The target is the L1 transposable element RRM domain-containing protein.

Target sequence: MEKYGERIKKIEEQQEQKDKEMGSFNTRLNEVERDHNELLRGEIDRSEFYLRFQNVEEEKGENLLEIMAQILAELLEITEAKMRDGIDETFRIYTRYATRNKLPREIHIRFTKKSIKSQILQAARDKTLKYNNKDIMVLKQVPRRIRESRREYVFLSKELLRRGVNYRWLIPEGLLFVWWEQRHRINTVEKAELFYDELEELIVELSKEHAATNN

Starting binder: SEDFYLLIAAILVELADDDNEDALLDFLLEDPDDFSPDERYRYAKKALRAIKQENFEEKARKLYKKKKENGIIDVSEEDFEAFIEAYKEAVQ

Modelled complex:
């Protein structure tokens, strides 16, 4: 009788210790997730001040601030001095695309205010930017962690494009698109896999119907 | 136009091989909802030039015909042929 009581007490103590360890693991998991989210928000916040500019010819001894202030001042219909005040830093950066295609290195610009970036993007919708008679492409900066997250959805985004479906990227993760007049918000890789499998099943079923109709 | 963007994007996805994966990923991972249809079309054309594909014209015509028959795209044959001629001039 007393031997069984001691065994039960030991089992209860072991369970209590495992419960403490599980609570500790859950606390650490929450901390890691919080830290990840803070890092990702920091990257998103910093990227909101940047634009990328492609196809600006490289010139020996070039002054990027003067070149870009002139181009953007003309776009926004403001003085170059006012545009320069809105530019915090500007520099060229290597890309594989530019190197492979023997194109000018990309210019990155950090603006002093998010509103200046927004005005430039808005104005660029209606006007073609040029430098030395060559068209300039204006692009947003996508944070590295977000680009890496998007890689996990490429199998679905490729299939959407094969089917003529346009999409938008979700922040921080996933795809948004319209399929058969329904909005689909795919914000986890698991949901993306399920949707992809349903698309493949639909293709198989439609192929059976097409073959039956032609017979 | 958006129809042209979707056609070029479909061509990129279908014709890219392992040697062109980096160019395809650079195209796919960008944020297209910040672009006008004309900007997306120009961006897709630029990415397509980065893809070195033998028999591009033959493969592109096959894809266009298949996708038009299946109702996936609504691009006229005249507009598609004009695109092909412009691409050939740009590659020279």
């Amino acid at each position: 009788m007393e031997k069984y009581g001691e065994r039960i007490k030991k089992i209860e103590e072991q369970q209590e210790q495992k419960d403490k360890e599980m609570g500790s693991f859950n606390t650490r998991l929450n901390e890691v997730e919080r830290d990840h989210n803070e890092l990702l928000r920091g990257e998103i916040d910093r990227s909101e001040f940047y634009l990328r500019f492609q196809n600006v010819e490289e010139e020996k001894g070039e002054n990027l601030l003067e070149i870009m202030a002139q181009i953007l001042a003309e776009l926004l219909e403001i003085t170059e001095a006012k545009m320069r005040d809105g530019i915090d830093e500007t520099f060229r950066i290597y890309t594989r695309y530019a190197t492979r295609n023997k194109l000018p290195r990309e210019i990155h610009i950090r603006f002093t205010k998010k509103s200046i970036k927004s005005q430039i993007l808005q104005a660029a919708r209606d006007k073609t930017l040029k430098y030395n008679n060559k068209d300039i492409m204006v692009l947003k900066q996508v944070p590295r962690r977000i680009r890496e997250s998007r890689r996990e959805y490429v199998f679905l985004s490729k299939e959407l494009l094969r089917r003529g479906v346009n999409y938008r990227w979700l922040i921080p993760e996933g795809l948004l698109f319209v399929w058969w007049e329904q909005r689909h918000r795919i914000n986890t890789v698991e949901k993306a896999e399920l949707f992809y499998d349903e698309l493949e099943e639909l293709i198989v079923e439609l192929s059976k119907e097409h073959a039956a109709t032609n017979n | 136009s958006e129809d042209f963007y979707l056609l070029i994007a479909a061509i990129l996805v279908e014709l890219a091989d392992d040697d062109n994966e980096d160019a395809l990923l650079d195209f796919l991972l960008e944020d297209p909802d910040d672009f006008s249809p004309d900007e997306r079309y120009r961006y897709a054309k630029k990415a397509l030039r980065a893809i070195k594909q033998e028999n591009f014209e033959e493969k592109a015509r096959k894809l266009y015909k298949k996708k038009k028959e299946n109702g996936i795209i609504d691009v006229s044959e005249e507009d598609f042929e004009a695109f092909i001629e412009a691409y050939k001039e740009a590659v020279q």

All structures and binding outcomes here are computed predictions, not laboratory measurements.

## Mutant 1

The first swaps are L25E/E30Q/E39Q/K67F. In the starting binder, L25 rests on target V154, E30 forms a salt bridge with R52, E39 grazes A124, R125 and M137, and K67 hydrogen-bonds to the R162 backbone.

This mutant is predicted to bind more strongly and becomes the current lead. E25 pairs with target R151, Q30 loses the salt bridge, Q39 hydrogen-bonds to the A124 backbone, and F67 covers R162, R163 and G164. Charge pairing and aromatic packing may both help, though their effects cannot be separated.

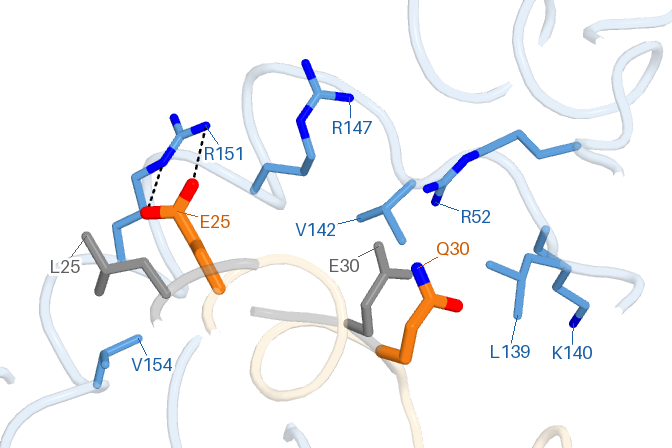
E30Q and L25E near target R52, R151 and V154, with old side chains gray, new ones orange and target residues blue. These views use one predicted model apiece and draw its polar contacts as dashes; some don't hold up in repeat predictions, and the text doesn't count them.

## Mutant 2

Next comes D26Y/I72Q. Binder D26, in helix 2, bonds with target R52 and Q54 but lies near the like-charged E106. I72, in a loop, touches target G164.

According to the prediction, the pair makes the binder no better or worse at holding the target, so the lead stands. Y26 hydrogen-bonds to target R52 and E106, and Q72 to the R163 backbone. Relieving the repulsion may simply offset the lost salt bridge.

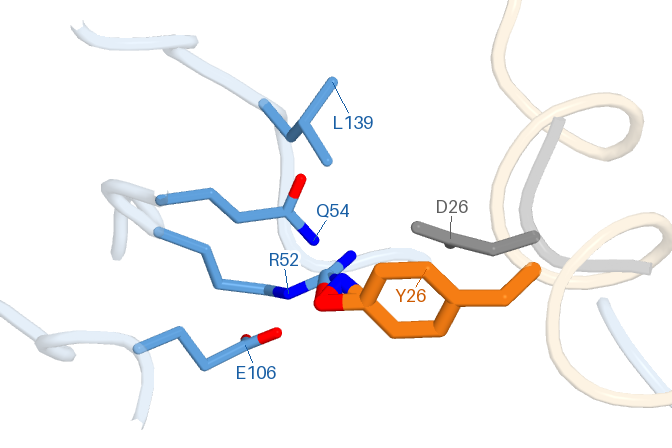
D26Y beside target R52, Q54, E106 and L139.

## Mutant 3

P32T/F35M alters the binder loop between helices 2 and 3, where P32 skims target N166 and Y167 and F35 leans on M137 and L139.

Predicted binding is up, and both swaps join the lead. T32 has no stable partner, while the M35 backbone hydrogen-bonds to target R125. Nearby, binder Q30 gains a hydrogen bond to target R52, and D31 a salt bridge to R150, suggesting that the loop as a whole settles better.

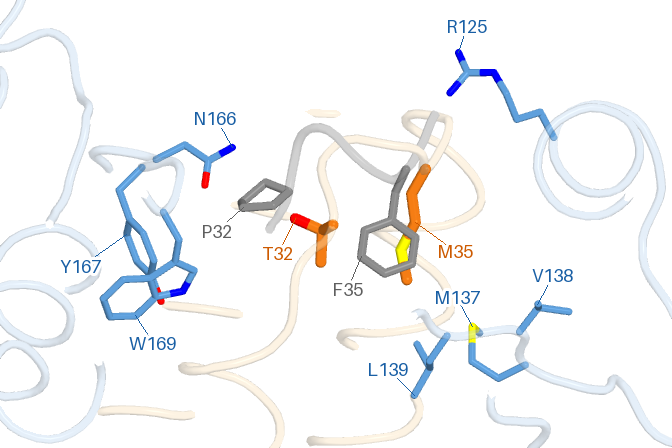
F35M and P32T with target R125, M137, L139 and N166.

## Mutant 4

In the current lead, D26 now pairs with target R147, and Q39 bonds to the A124 backbone. D26R/Q39F replaces both.

The pair is likely neutral for predicted binding and is not kept. R26 lies against target Y97 but near the positive R52, while F39 meets M137. New packing may balance the lost polar contacts.

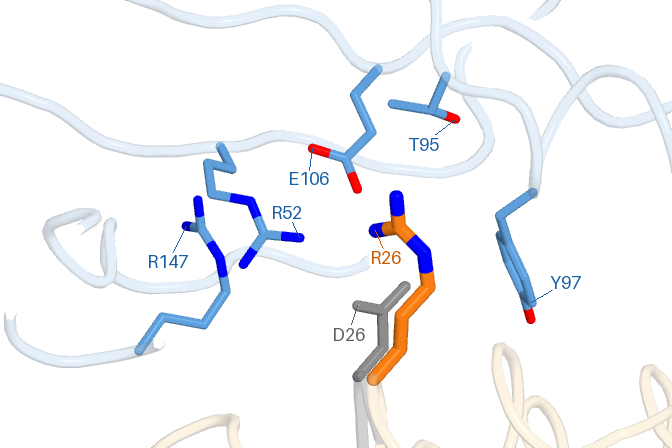
D26R among target R52, Y97, E106 and R147.

## Mutant 5

D22I/L29K/K46E/F67N spans three binder helices. D22 pairs with target R100, L29 nestles among R147, R150, R151 and W169, K46 brushes Q54 and M137, and F67 covers R162 through G164.

When modelled, this mutant binds more weakly than the current lead and is dropped. E46 reaches target M137, but I22 loses the salt bridge, N67 loses its packing, and K29 brings positive charge close to R151. Any of the last three could be responsible.

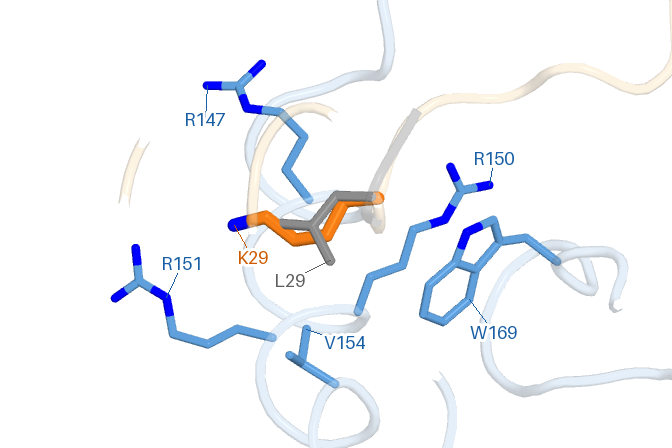
L29K beside target R147, R150, R151 and W169.

## Mutant 6

E14Q/A50V changes binder E14, which pairs with target R162 from helix 1, and A50, which touches Y97 from helix 3.

The prediction leaves the binder's hold about the same, and the lead is unchanged. Q14 has no lasting contact, while V50 adds target L103. Either the salt bridge matters little or the larger hydrophobic side chain compensates.

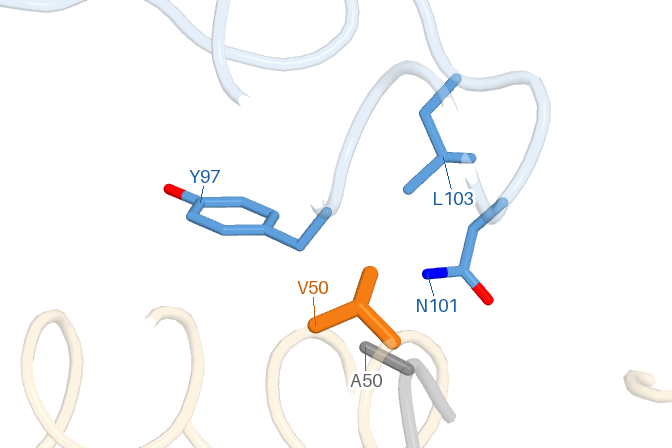
A50V near target Y97, N101 and L103.

## Mutant 7

Q30I/M35F returns to the binder loop. Q30 lies on target L139 and hydrogen-bonds to R52 and the K140 backbone, while M35 reaches R125 through its own backbone.

Computed binding is down, so neither swap stays. F35 keeps the backbone bond and regains target M137 and L139. I30 keeps only its packing, since isoleucine has no polar group to replace the amide. Those lost hydrogen bonds are a plausible cause, although F35 may contribute.

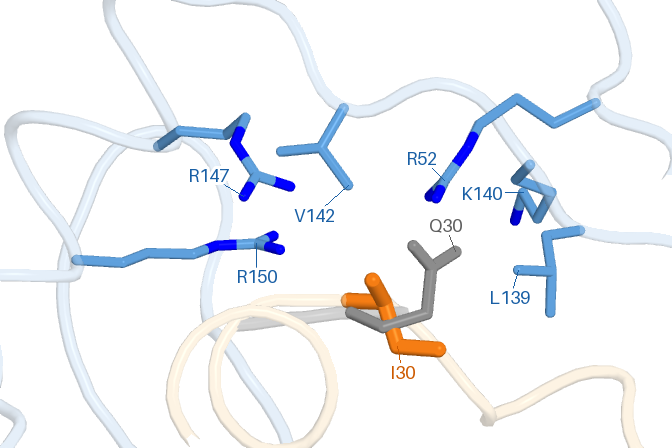
Q30I with target R52, L139 and K140.

## Mutant 8

D26M/L29D moves an acid along binder helix 2. D26 pairs with target R147, and L29 sits against R147, R150, R151 and W169.

The combination is predicted to be detrimental to binding and is discarded. M26 rests on target Y97. D29 forms a salt bridge with R151 but retains packing only against R147. Arginine has a hydrocarbon stem as well as a charged tip, and covering those stems may be worth more here than pairing charges.

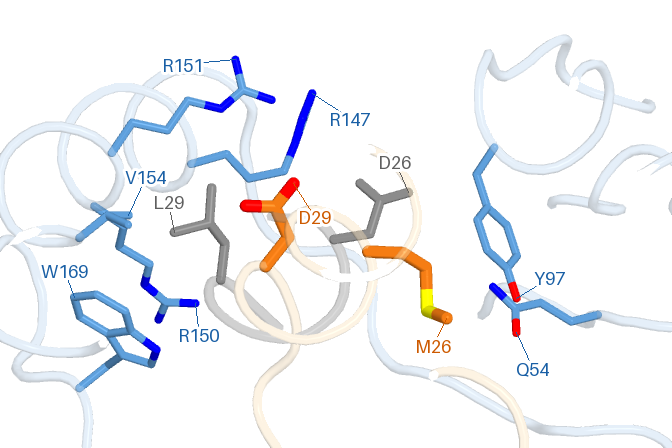
L29D and D26M near target Y97, R147, R150 and R151.

## Mutant 9

F27Y/L28I/L29Y/D33M reworks the end of binder helix 2 and the following loop. F27 grazes target L161, L28 touches K158, L29 occupies its arginine-lined site, and D33 pairs with R168.

This mutant is predicted to bind far more weakly than the current lead, which stays. Y27 and I28 meet target L161, Y29 hydrogen-bonds to R151, and M33 lies along N166 through R168. However, the binder shifts, and its first helix loses contacts with target L161 and N166. The new shapes may fit locally at the expense of the wider interface.

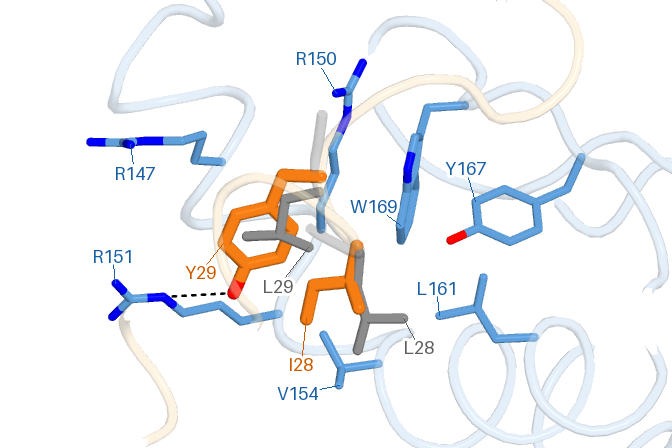
L29Y and L28I among target R150, R151, V154 and L161.

## Mutant 10

D22N/D31E makes conservative swaps at two binder acids: D22 pairs with target R100, and D31 pairs with R150 while touching K140.

By the prediction, the binder holds the target about as well as before, and the lead stands. The longer E31 bridges both target K140 and R150, while N22 trades its salt bridge for contact with Y97. Binder Q30 also loses its bond to target R52, so gains and losses may cancel.

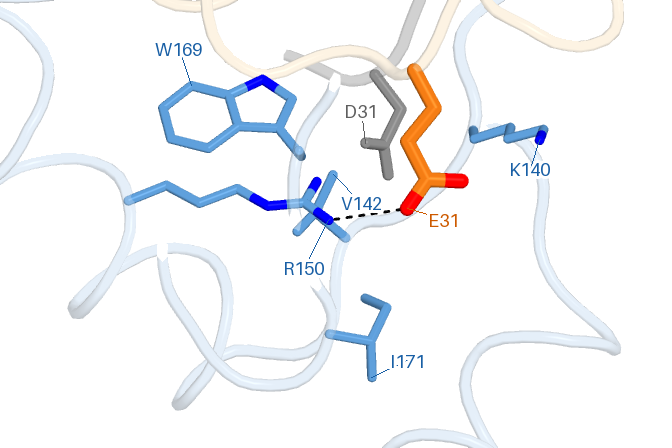
D31E near target K140, V142 and R150.

## Mutant 11

K46Y is a single swap in binder helix 3, where the lysine makes only glancing contact with target Q54 and M137.

Predicted binding is up, and this mutant becomes the current lead. Y46 fits against target Q54, N55, L103 and M137. Along the same helix, binder R42 gains a salt bridge to target D135, and R49 reaches L103. The gain belongs to this swap, probably because a broad, rigid ring covers surface that the flexible lysine leaves open.

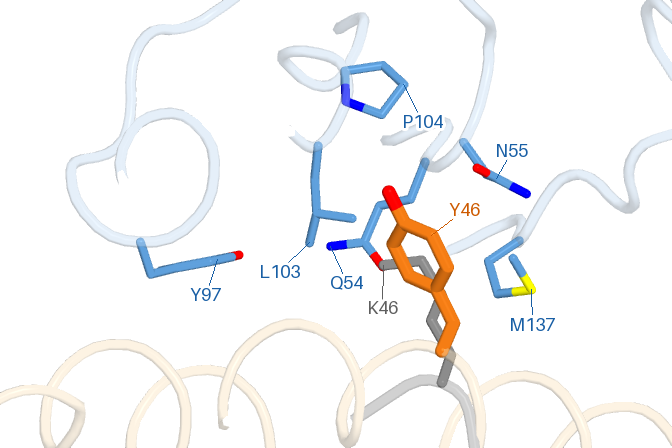
K46Y beside target Q54, N55, L103 and M137.

## Mutant 12

Q39S/Y43F trims two side chains in binder helix 3. Q39 contacts target A124 and R125, and Y43 lies on M137 and L139.

The swaps are expected to be neutral for binding and are not adopted. S39 only grazes target A124, while F43 preserves the ring's contacts. Neither the glutamine's hydrogen bond nor the tyrosine's hydroxyl appears essential.

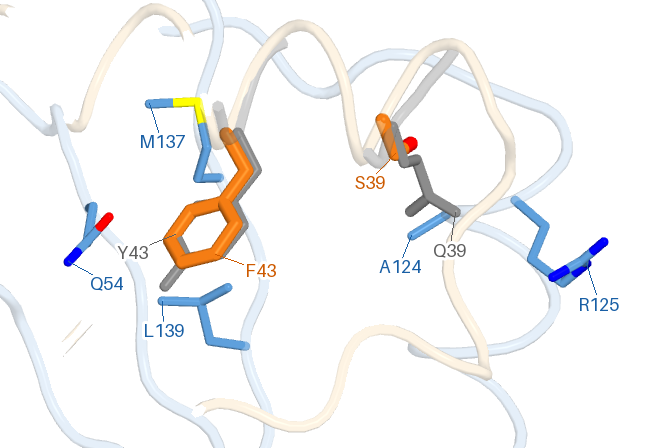
Y43F and Q39S with target A124, R125, M137 and L139.

## Mutant 13

Q30T/Y46K shortens binder Q30, which bonds to target R52 and the K140 backbone, and removes the ring lying on Q54, N55, L103 and M137.

In the model, this mutant binds more weakly, and the lead is retained. T30 still reaches target R52 but not K140. K46 hydrogen-bonds to target Q54 and Y97 yet packs only against M137. Undoing the tyrosine's gain probably explains at least part of the decline.

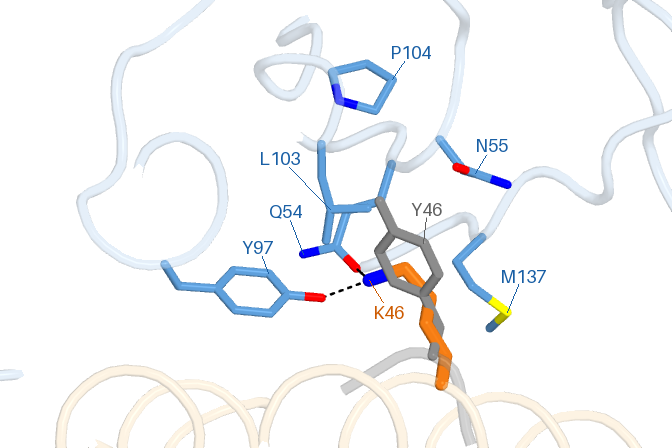
Y46K near target Q54, Y97, L103 and M137.

## Mutant 14

D22E lengthens a binder acid that pairs with target R100, touches Y97 and hydrogen-bonds to that residue's backbone.

According to the prediction, the hold is no better or worse, so the lead keeps D22. E22 retains only the packing against target Y97, suggesting that the polar contacts here add little.

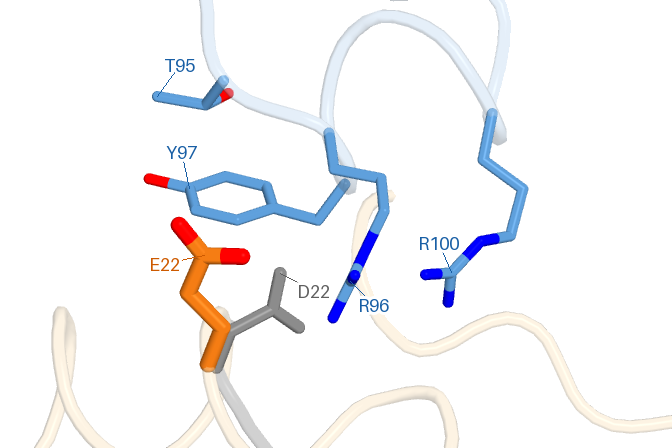
D22E beside target R96, Y97 and R100.

## Mutant 15

L29M/K52A replaces the binder leucine amid target R147, R150, R151 and W169, along with a loop lysine that skims N101.

Computed binding is flat, and the lead stays. M29 lies against target R150, R151 and V154, while A52 remains peripheral. Flexible, uncharged methionine seems an adequate substitute for leucine on the arginine stems.

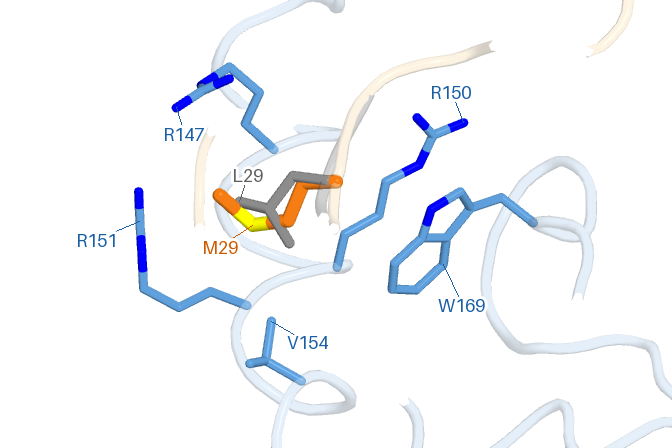
L29M among target R150, R151, V154 and W169.

## Mutant 16

D17G/E25L/L29M/K52A combines the previous pair with two further binder swaps. D17, in a loop, has no regular partner, and E25 forms a salt bridge with target R151.

The set is likely neutral for modelled binding and is not carried forward. G17 and A52 make little or no contact, M29 stays among the target arginines, and L25 returns to target V154. The E25 salt bridge therefore looks dispensable, at least in this combination.

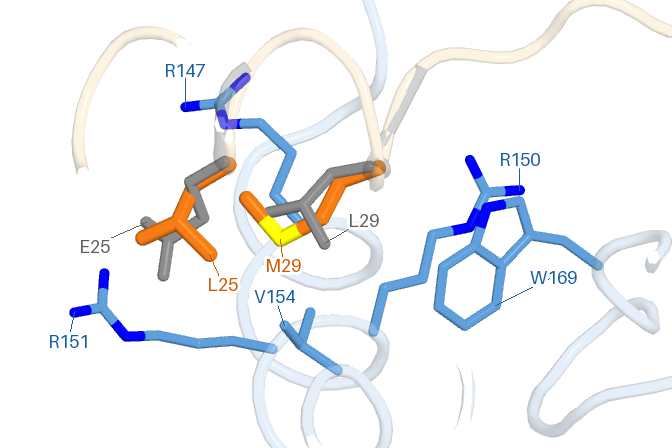
L29M and E25L with target R147, R151 and V154.

## Mutant 17

In L6Q/D22Y/Q30F/K52M, the outgoing binder residues are L6, against target G164 and N166; D22, at Y97 and R100; Q30, bonded to R52 and K140; and K52, just reaching N101.

This mutant is predicted to bind far more weakly and is set aside. Q6 hydrogen-bonds to the target G164 backbone, Y22 meets T95 and Y97, and M52 stays marginal. F30 covers target L139, K140 and V142 without the amide's hydrogen bonds. That loss echoes Q30I, though the other swaps may share responsibility.

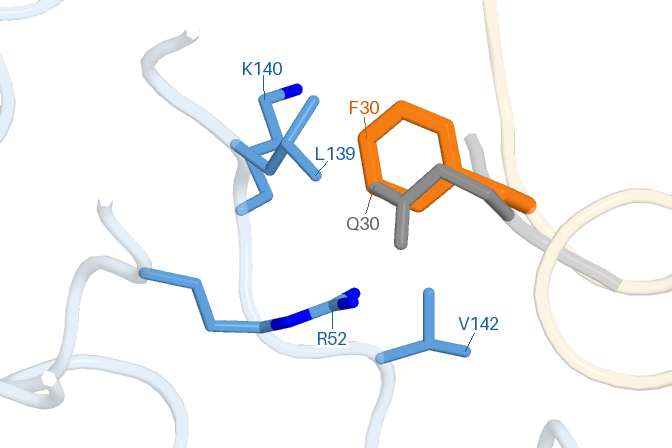
Q30F near target R52, L139, K140 and V142.

## Mutant 18

Y5R/D26L changes binder Y5, which brushes target N166, and D26, which in the current lead pairs with R52 and hydrogen-bonds to Y97, near E106.

The prediction makes the binder far worse at holding the target, and the lead stands. L26 keeps only packing on target Y97, R5 finds no stable partner, and neighboring binder L6 loses target G164 and N166. Since earlier mutants tolerate tyrosine or arginine at position 26, losing the acid alone is an unlikely explanation. Lost polarity there, a disturbed helix 1, or both may matter.

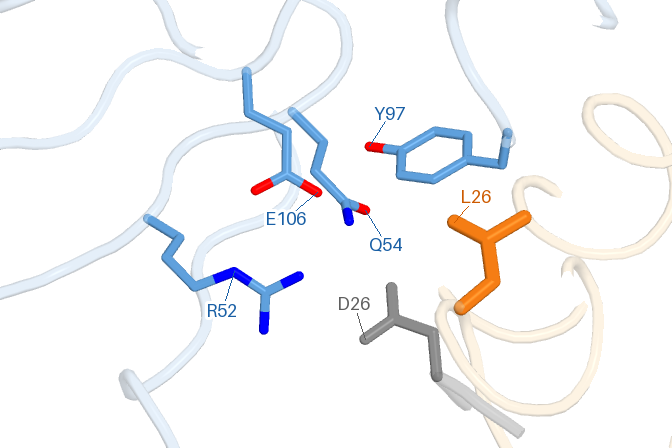
D26L beside target R52, Q54, Y97 and E106.

## The resulting design

The best design is mutant 11, which carries L25E/E30Q/P32T/F35M/E39Q/K46Y/K67F. It is predicted to bind far better than the starting binder, and its interface is modelled with confidence.

Final binder: SEDFYLLIAAILVELADDDNEDALEDFLLQDTDDMSPDQRYRYAKYALRAIKQENFEEKARKLYKKFKENGIIDVSEEDFEAFIEAYKEAVQ

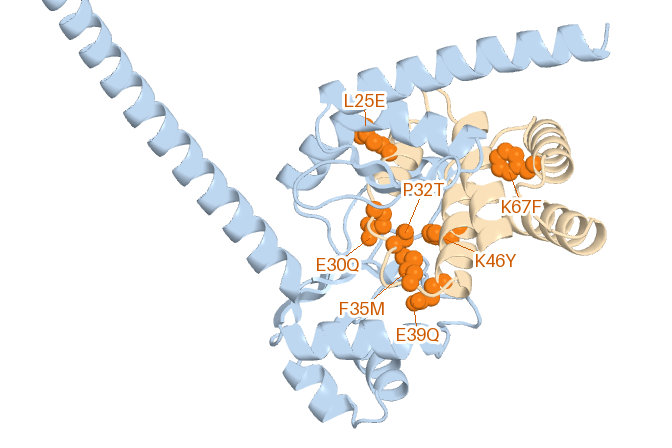
The final complex, with the target pale blue, the binder pale orange and the swapped side chains as orange spheres.

The predictions favor a binder that combines close packing with well-placed polar groups on this largely basic surface. The clearest preference is tyrosine over lysine at binder position 46, against target Q54, N55, L103 and M137. Evidence from combined swaps also favors leucine or methionine at binder position 29 on the target's arginine stems, glutamine at 30 to reach target R52 and the K140 backbone, the binder loop pair T32 and M35, and phenylalanine at 67 over target R162 through G164.

Binder positions 22, 25 and 39 appear more forgiving, and either tyrosine or phenylalanine serves at 43. The predictions disfavor combinations that put a charge or a bulky ring at 29, replace the glutamine at 30, make 26 purely hydrophobic, or loosen helix 1 from target L161, G164 and N166. A new salt bridge is not by itself enough to improve predicted binding.